Substitutions in an antibody Fv designed against a Chloroflexota growth inhibitor

Target, a growth inhibitor from unclassified Chloroflexota: MIGFNRGDVILINFVFSDESGIKLRPAIVVSSDDYHQGRNESVILAVTSRIDRLLIGDHVMADWKEAGLLYPSVATGIIRTINQDMIDRKLGTISSADMRAIDSNLHIMLNLS

Starting Fv: VH: EVQLVESGGGLVQPGGSLRLSCAASGFTSSSFYIHWVRQAPGKGLEWVASIRTNFGSTSYADSVKGRFTISADTSKNTAYLQMNSLRAEDTAVYYCARVVYGPFDYWGQGTLVTVSS VL: DIQMTQSPSSLSASVGDRVTITCRASQSIGDDLAWYQQKPGKAPKLLIYSATSLLSGVPSRFSGSRSGTDFTLTISSLQPEDFATYYCQQSFGNPLTFGQGTKVEIK

Computed backbone of the complex, before any changes:
């Protein structure tokens, strides 16, 4: 069953033995809805609240609050494939402006035209 | 507006029991974790227990395992701390605090538990 | 368990002074550290999350830094309203643990 869409802002539990919620980390789904058909994986960008060290592929989110994030946040260029079972819940949906910036960064960091 | 309100504190004899409540309101997100953190008079903060409000996953500090039970009623947005076999060292102000992710972003004002003969 | 060793336990300073409070973790915790302020009779209040990130609405005189397992809260110019006890707290692993606190007294 497809449960998540491109642009969803989600919480991921990378430490499956920790049930306190403290180790949950936000991420943005960047894999397409077509990609999710027939598999249990999603491709995500990691999100961080560390705004003091920006690298190529990082985008300081303009609309982080509207997206359901609690803190000013950076959509990083750190791409991961995760199993959907690692997703704790959806926080919200990224704005169109922030998604366009992320799309531009994905083209740059992956050297696509 | 997000609010956490503790209740149920009071005076109890050693070996006795109390049940604390943490009522949550004003949340725009549906799933989060409630924690209990206590502070003995003149002392620092000590984490006690946590629960994920929608699924009942729990964890406890070693100092309270087997004596305290954390629970939640999701229909009331309320977490509970059942404290049994109370000891003098359990005397503290008990705070509830919220986690969605990251640190404790909202705290209640606390409820005092006094364990004394 | 991860111990958080906080120093000093108390200090006295004048308005305008630079105040530094340190917290050392007994093992690596990455940036999973928060700083709280607690005034008498009140609940703790979050100041800094992720070791260095200032919560919105907190005065810019507060800052956090990390060097390995050593974490520092700095108040660049102490104000009368900064009289409080400060706690660090690690969120890397269970059980969650706090430093023992630093009481800041204004001379």
């Amino acid at each position: 069953m497809i449960g998540f869409n491109r642009g969803d802002v989600i919480l991921i539990n990378f430490v499956f033995s920790d049930e306190s919620g403290i180790k949950l980390r936000p991420a943005i789904v960047v894999s397409s809805d077509d990609y999710h058909q027939g598999r249990n994986e999603s491709v995500i960008l990691a999100v961080t609240s560390r705004i003091d060290r920006l690298l190529i592929g990082d985008h300081v989110m303009a609309d982080w609050k509207e997206a359901g994030l609690l803190y000013p946040s950076v959509a990083t260029g750190i791409i991961r494939t995760i199993n959907q079972d690692m997703i704790d819940r959806k926080l919200g949906t990224i704005s169109s402006a922030d998604m366009r910036a992320i799309d531009s960064n994905l083209h740059i960091m992956l050297n696509l035209s | 507006e997000v609010q956490l309100v503790e209740s149920g504190g009071g005076l109890v004899q050693p070996g006795g029991s109390l049940r604390l409540s943490c009522a949550a309101s004003g949340f725009t997100s549906s799933s989060f974790y409630i924690h209990w953190v206590r502070q003995a008079p003149g002392k620092g903060l000590e984490w006690v227990a946590s629960i994920r409000t929608n699924f009942g996953s729990t964890s406890y500090a070693d100092s309270v395992k087997g004596r305290f039970t954390i629970s939640a009623d999701t229909s009331k947005n309320t977490a509970y701390l059942q404290m049994n076999s109370l000891r003098a060292e359990d005397t503290a102000v008990y705070y509830c605090a919220r986690v969605v992710y990251g640190p404790f972003d909202y705290w209640g004002q606390g409820t005092l538990v006094t364990v004394s003969s | 368990d991860i111990q958080m060793t906080q120093s000093p336990s108390s200090l006295s300073a004048s308005v305008g002074d630079r105040v530094t409070i340190t917290c050392r973790a007994s093992q690596s915790i990455g940036d999973d550290l928060a700083w709280y302020q607690q005034k008498p009779g009140k609940a703790p209040k979050l100041l800094i999350y992720s070791a260095t990130s200032l919560l919105s609405g907190v005065p810019s005189r507060f800052s956090g830094s990390r060097s390995g397992t050593d974490f520092t809260l700095t108040i660049s110019s102490l104000q009368p309203e900064d009289f409080a006890t400060y706690y660090c707290q690690q969120s890397f692993g269970n059980p969650l643990t706090f430093g023992q606190g630093t009481k800041v007294e204004i001379k």

The target site combined a hydrophobic patch (L11, L24, P26, L70, Y71, L91), a loop running from E19 to K23, and charged residues including R25, R50, D88 and R89. Below, antibody residues are marked VH or VL and unmarked residues belong to the target. Numbering is sequential along each chain. All structures and binding effects were predicted by a model, and experiments might show otherwise.

1. The first trial combined VH V99D, VL Y49F and VL S53K. VH V99 had rested against G21 and I22, framework residue VL Y49 against S49 and Y71, and VL S53 had grazed S49 and R50. Computed binding fell sharply. No reliable binding geometry emerged, and the loss could not be assigned to any one substitution.

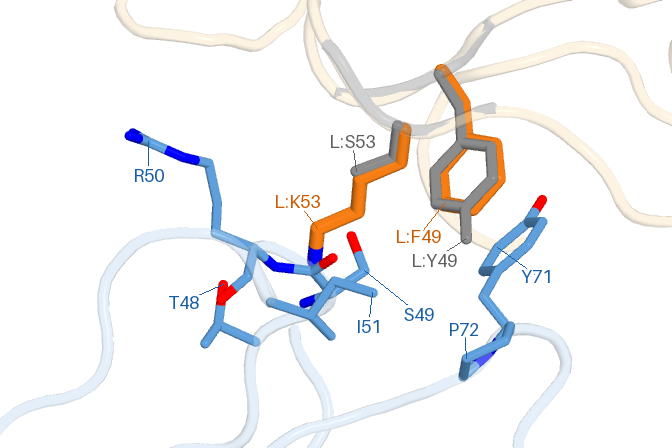
VL Y49F and VL S53K, overlaid on the earlier pose near S49, R50 and Y71, with old side chains gray, new ones orange and target residues blue. In every panel, a dashed line is a polar contact in that particular model; the description keeps to bonds found in a majority of the models.

2. VH Y101T replaced a CDR-H3 tyrosine that lay across the hydrophobic patch and hydrogen-bonded to the L70 backbone. It was predicted to be severely damaging. The Fv could not be placed with confidence, probably because threonine was too short to cover the patch or reach that backbone.

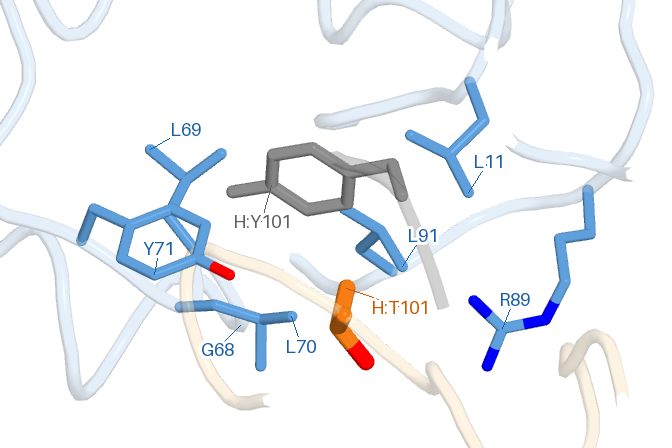
VH Y101T, overlaid on the earlier pose near L11, L70, Y71 and L91.

3. In CDR-L1, VL D32Q neutralized an aspartate that formed salt bridges with K23 and R25. This was predicted to impair binding greatly. The complex became uncertain, suggesting that these basic residues needed a negatively charged partner.

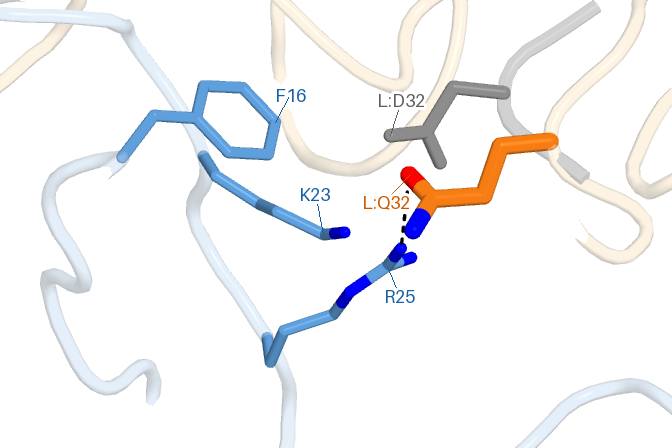
VL D32Q with target F16, K23 and R25.

4. VH Y101F kept the ring that covered the hydrophobic patch but removed its hydroxyl. Computed binding went down steeply. No dependable pose remained, which implied that the hydroxyl, the likely donor to the L70 backbone, mattered in addition to ring packing.

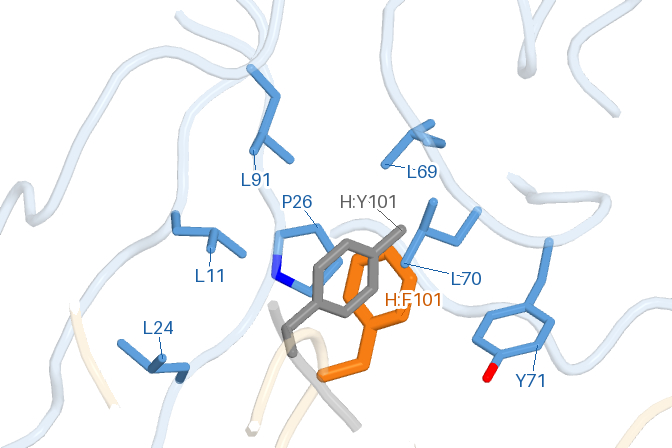
VH Y101F among L11, L24, P26, L70 and Y71.

5. VH F55K changed a CDR-H2 phenylalanine that had no persistent contact with the target. The substitution was predicted to improve binding and entered the running best. Lysine made no lasting contact either, so the contacts did not explain the gain.

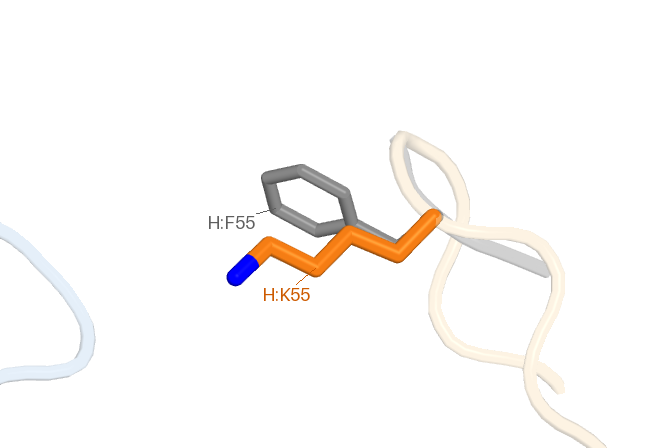
VH F55K, with no target residue near enough to be drawn.

6. VH G102W put a large side chain on a CDR-H3 glycine that only brushed G21 and I22. Computed binding dropped below that of the running best. Tryptophan packed against Y71, while VH Y101 and VL Y49 both lost their packing there. The new ring seemed to displace more useful contacts than it supplied.

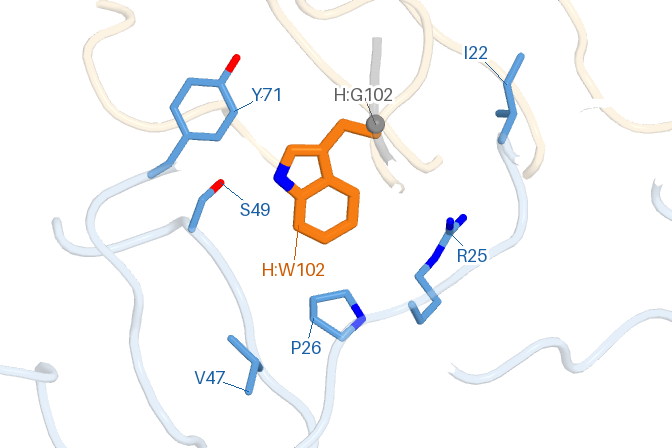
VH G102W near I22, R25, S49 and Y71.

7. VH S31D, VH Y33I and VL S91D were tried together. In CDR-H1, VH S31 had packed against R89 and hydrogen-bonded to it through the backbone, and VH Y33 had lain along E19, S20 and G21. In CDR-L3, VL S91 had contacted I22. The combination was predicted to be advantageous and was carried forward. In a shifted pose, VH D31 added a salt bridge to R89 despite the nearby like charge of D88, VH I33 packed against I22 and L24, and VL D91 made a salt bridge and a backbone hydrogen bond with R25. VH R52 also reached I22, and VH P103 and VH D105 engaged Y71, whereas VH H35 lost S20 and VH V99 lost I22. Better charge pairing and aliphatic packing may both have helped, but their shares were not separated.

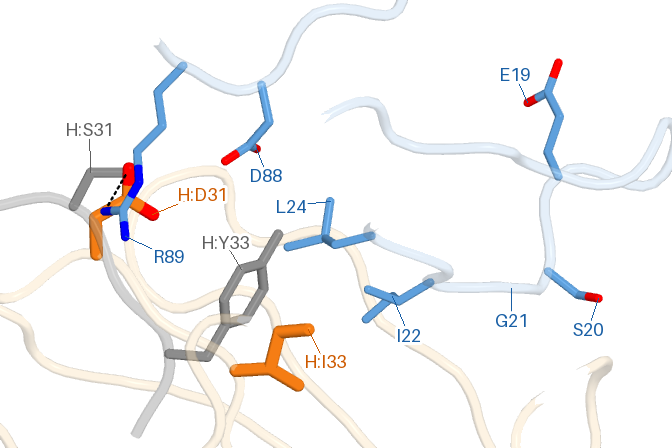
VH Y33I and VH S31D with I22, L24, D88 and R89.

8. VH S50H enlarged a CDR-H2 serine in marginal contact with I22. It was predicted to impair binding. Histidine packed against I22 while VH I33 lost that contact. VL D32 regained a salt bridge to K23, and VL S50 traded packing for a hydrogen bond to S49. Crowding beside I22 was a plausible cause.

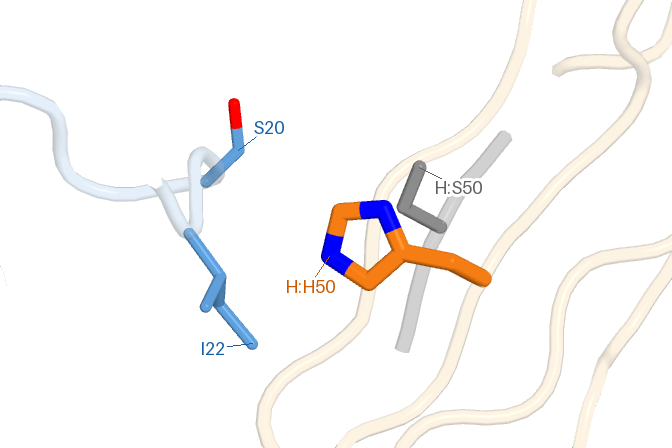
VH S50H beside S20 and I22.

9. VH I51L, VH T58Y and VH S59H altered CDR-H2 together. VH I51 had skimmed I22, VH T58 had skimmed S20 and I22, and VH S59 had hydrogen-bonded to the S20 backbone. Computed binding went down. Of the new residues, only VH H59 held the target, bonding to the E19 backbone and packing against E19 and I22, while VL N94 lost G21. The fit to this loop may have suffered, though no single substitution could be blamed.

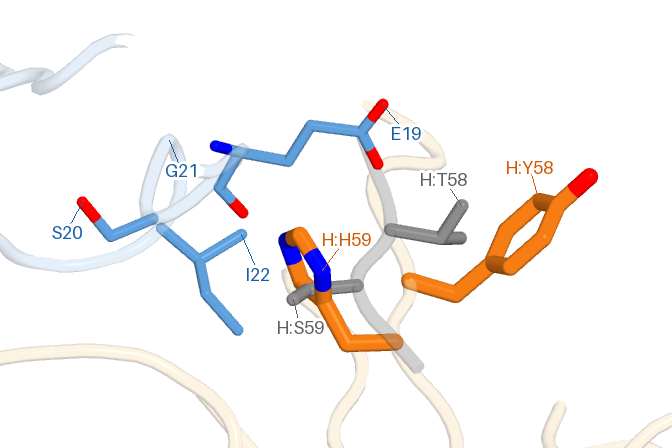
VH S59H and VH T58Y along E19, S20, G21 and I22.

10. VH Y101W placed a larger aromatic where tyrosine met the hydrophobic patch and the L70 backbone. The predicted damage was large. No trustworthy pose was found, presumably because the indole could not reproduce tyrosine's shape and hydrogen-bond geometry.

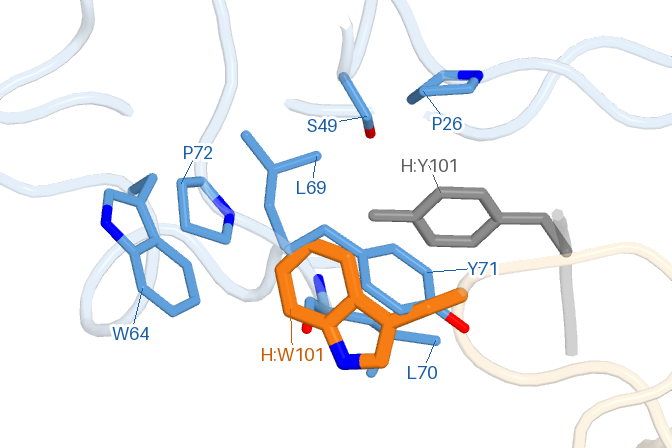
VH Y101W, overlaid on the earlier pose near P26, L70, Y71 and P72.

11. VH R52I removed a CDR-H2 arginine that leaned on I22 and formed a salt bridge with D88. It was predicted to be tolerated, without gain, and was not retained. Isoleucine kept the I22 contact, but the D88 bridge disappeared, as did the VH D31 bridge to R89 and VH I33 packing against I22. These salt bridges appeared to contribute little on balance.

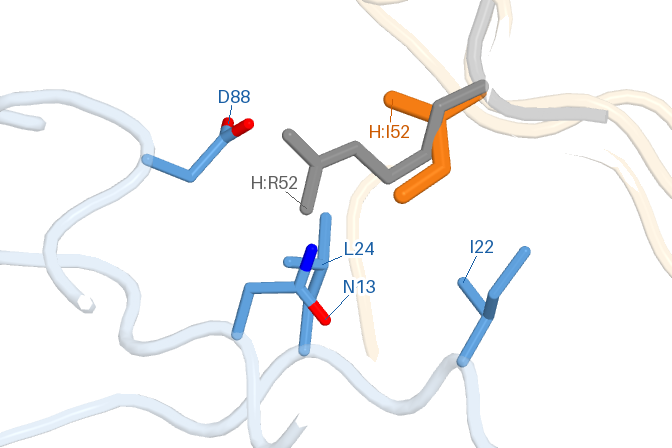
VH R52I with N13, I22, L24 and D88.

12. In CDR-L3, VL N94H replaced an asparagine resting against G21. Computed binding went up, and the variant became the running best. Histidine kept G21, added packing against I22 and hydrogen-bonded to the I22 backbone. A polar ring probably suited this loop, which offered both a hydrophobic side chain and accessible backbone.

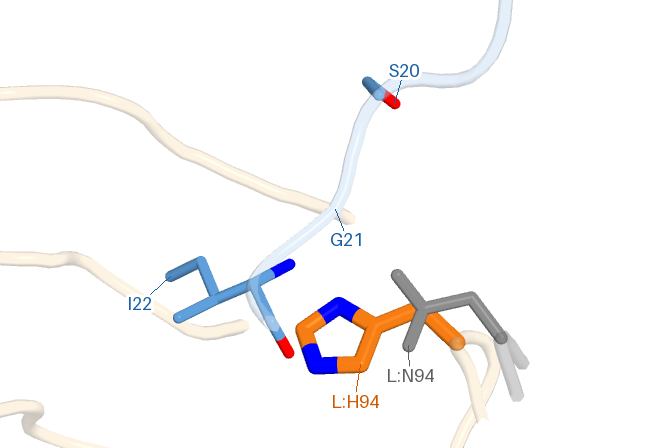
VL N94H beside S20, G21 and I22.

13. VH S59Y exchanged a serine that by then only grazed S20. The substitution was predicted to be damaging. Tyrosine packed against S20, G21 and I22, so the contacts gave no clear reason for the decline.

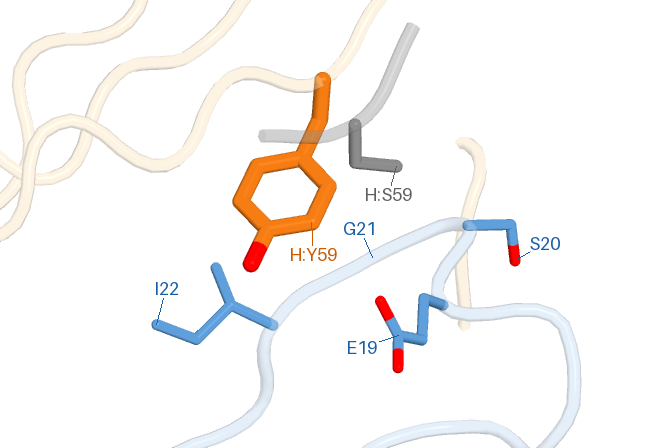
VH S59Y along E19, S20, G21 and I22.

14. VL D91M removed the charge from a residue that held R25 by a salt bridge and a backbone hydrogen bond. Computed binding was essentially unchanged, and the running best kept aspartate. Methionine preserved the backbone bond, suggesting that the charge here was dispensable, unlike that of VL D32.

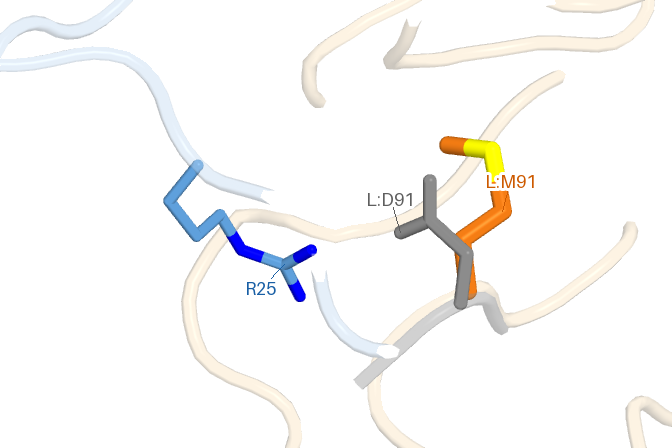
VL D91M next to R25.

15. VH I33W introduced a bulky ring where isoleucine packed against I22 and L24. A large fall in computed binding followed. Tryptophan scarcely met either residue, and VH R52 lost I22, VH Y101 lost L91 and VL S50 lost S49, although VL D32 gained a bridge to K23. Since tyrosine had been accommodated in the starting pose, the broader indole may have exceeded the room available.

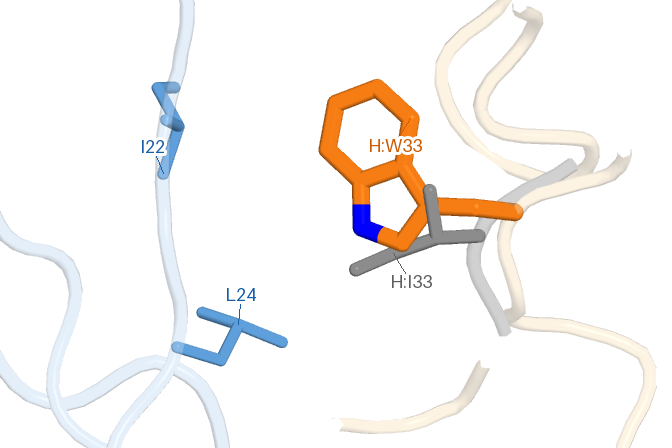
VH I33W with I22 and L24.

16. VH S50I put a branched hydrophobic residue in place of the serine at the edge of I22. It was predicted to impair binding severely. Isoleucine and VH S57 both gained packing against I22, and VL S50 switched from packing to hydrogen bonding with S49. As with histidine, added bulk may have disturbed the seating of the loop.

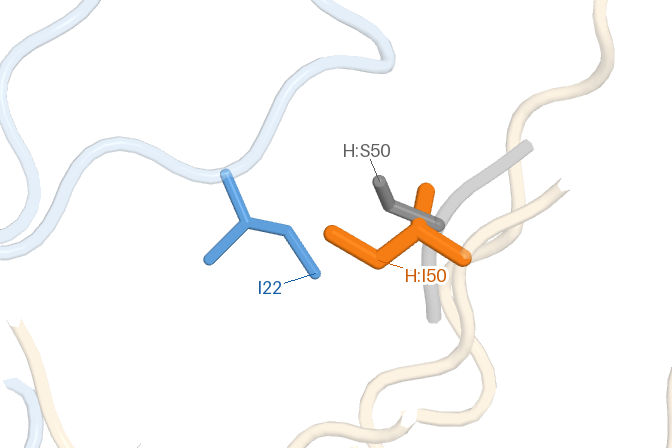
VH S50I next to I22.

17. VH S50N replaced the same lightly contacting serine with a polar amide. Computed binding decreased greatly. Asparagine bonded to the S20 backbone and VH S57 to the E19 backbone, but VH I33 moved from I22 and L24 to G21, and VH R52 lost I22. With aromatic, aliphatic and amide replacements all unfavorable, small size seemed to be what mattered here.

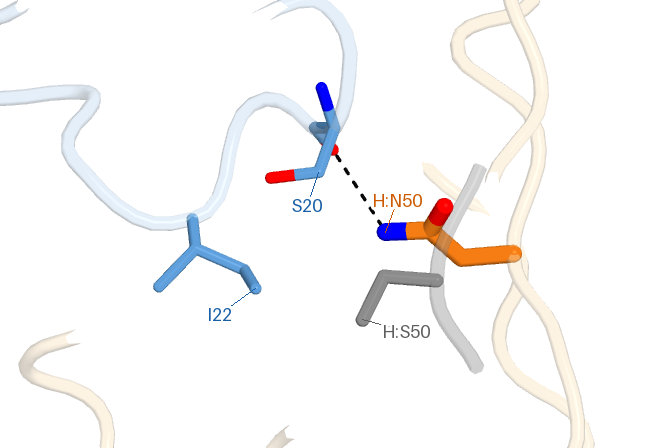
VH S50N beside S20 and I22.

The overall best design came from trial 12 and carried VH S31D, VH Y33I, VH F55K, VL S91D and VL N94H. Its computed binding was far above that of the starting Fv, and its interface was modelled with confidence.

Final Fv: VH: EVQLVESGGGLVQPGGSLRLSCAASGFTSSDFIIHWVRQAPGKGLEWVASIRTNKGSTSYADSVKGRFTISADTSKNTAYLQMNSLRAEDTAVYYCARVVYGPFDYWGQGTLVTVSS VL: DIQMTQSPSSLSASVGDRVTITCRASQSIGDDLAWYQQKPGKAPKLLIYSATSLLSGVPSRFSGSRSGTDFTLTISSLQPEDFATYYCQQDFGHPLTFGQGTKVEIK

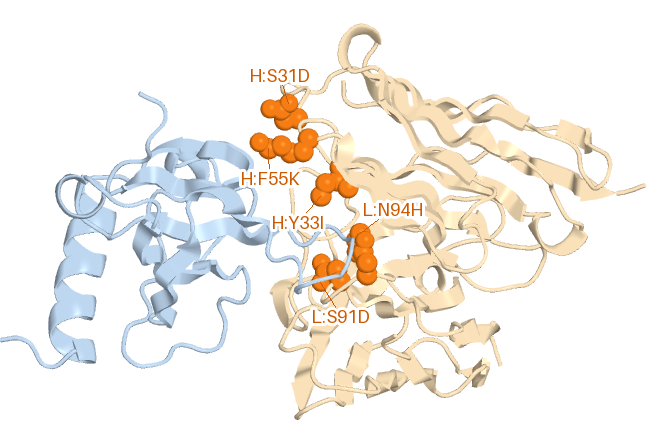
The whole final complex, with the target pale blue, the Fv pale orange and side chains that differ from the start as orange spheres.

Against this target, the predictions favored tyrosine at VH 101, covering the hydrophobic patch and bonding to the L70 backbone, and aspartate at VL 32, facing R25. Around I22 they favored histidine at VL 94, a small serine at VH 50, and isoleucine over tryptophan at VH 33. That isoleucine and the aspartates at VH 31 and VL 91 were introduced as a group, and lysine at VH 55 helped for no evident structural reason. The charges at VH 52 and VL 91 could each give way to a hydrophobic residue with little predicted effect. The predictions argued against replacing VH Y101, even with another aromatic, neutralizing VL D32, or adding bulk at VH 50, VH 59 or VH 102, where new contacts came with lower computed binding.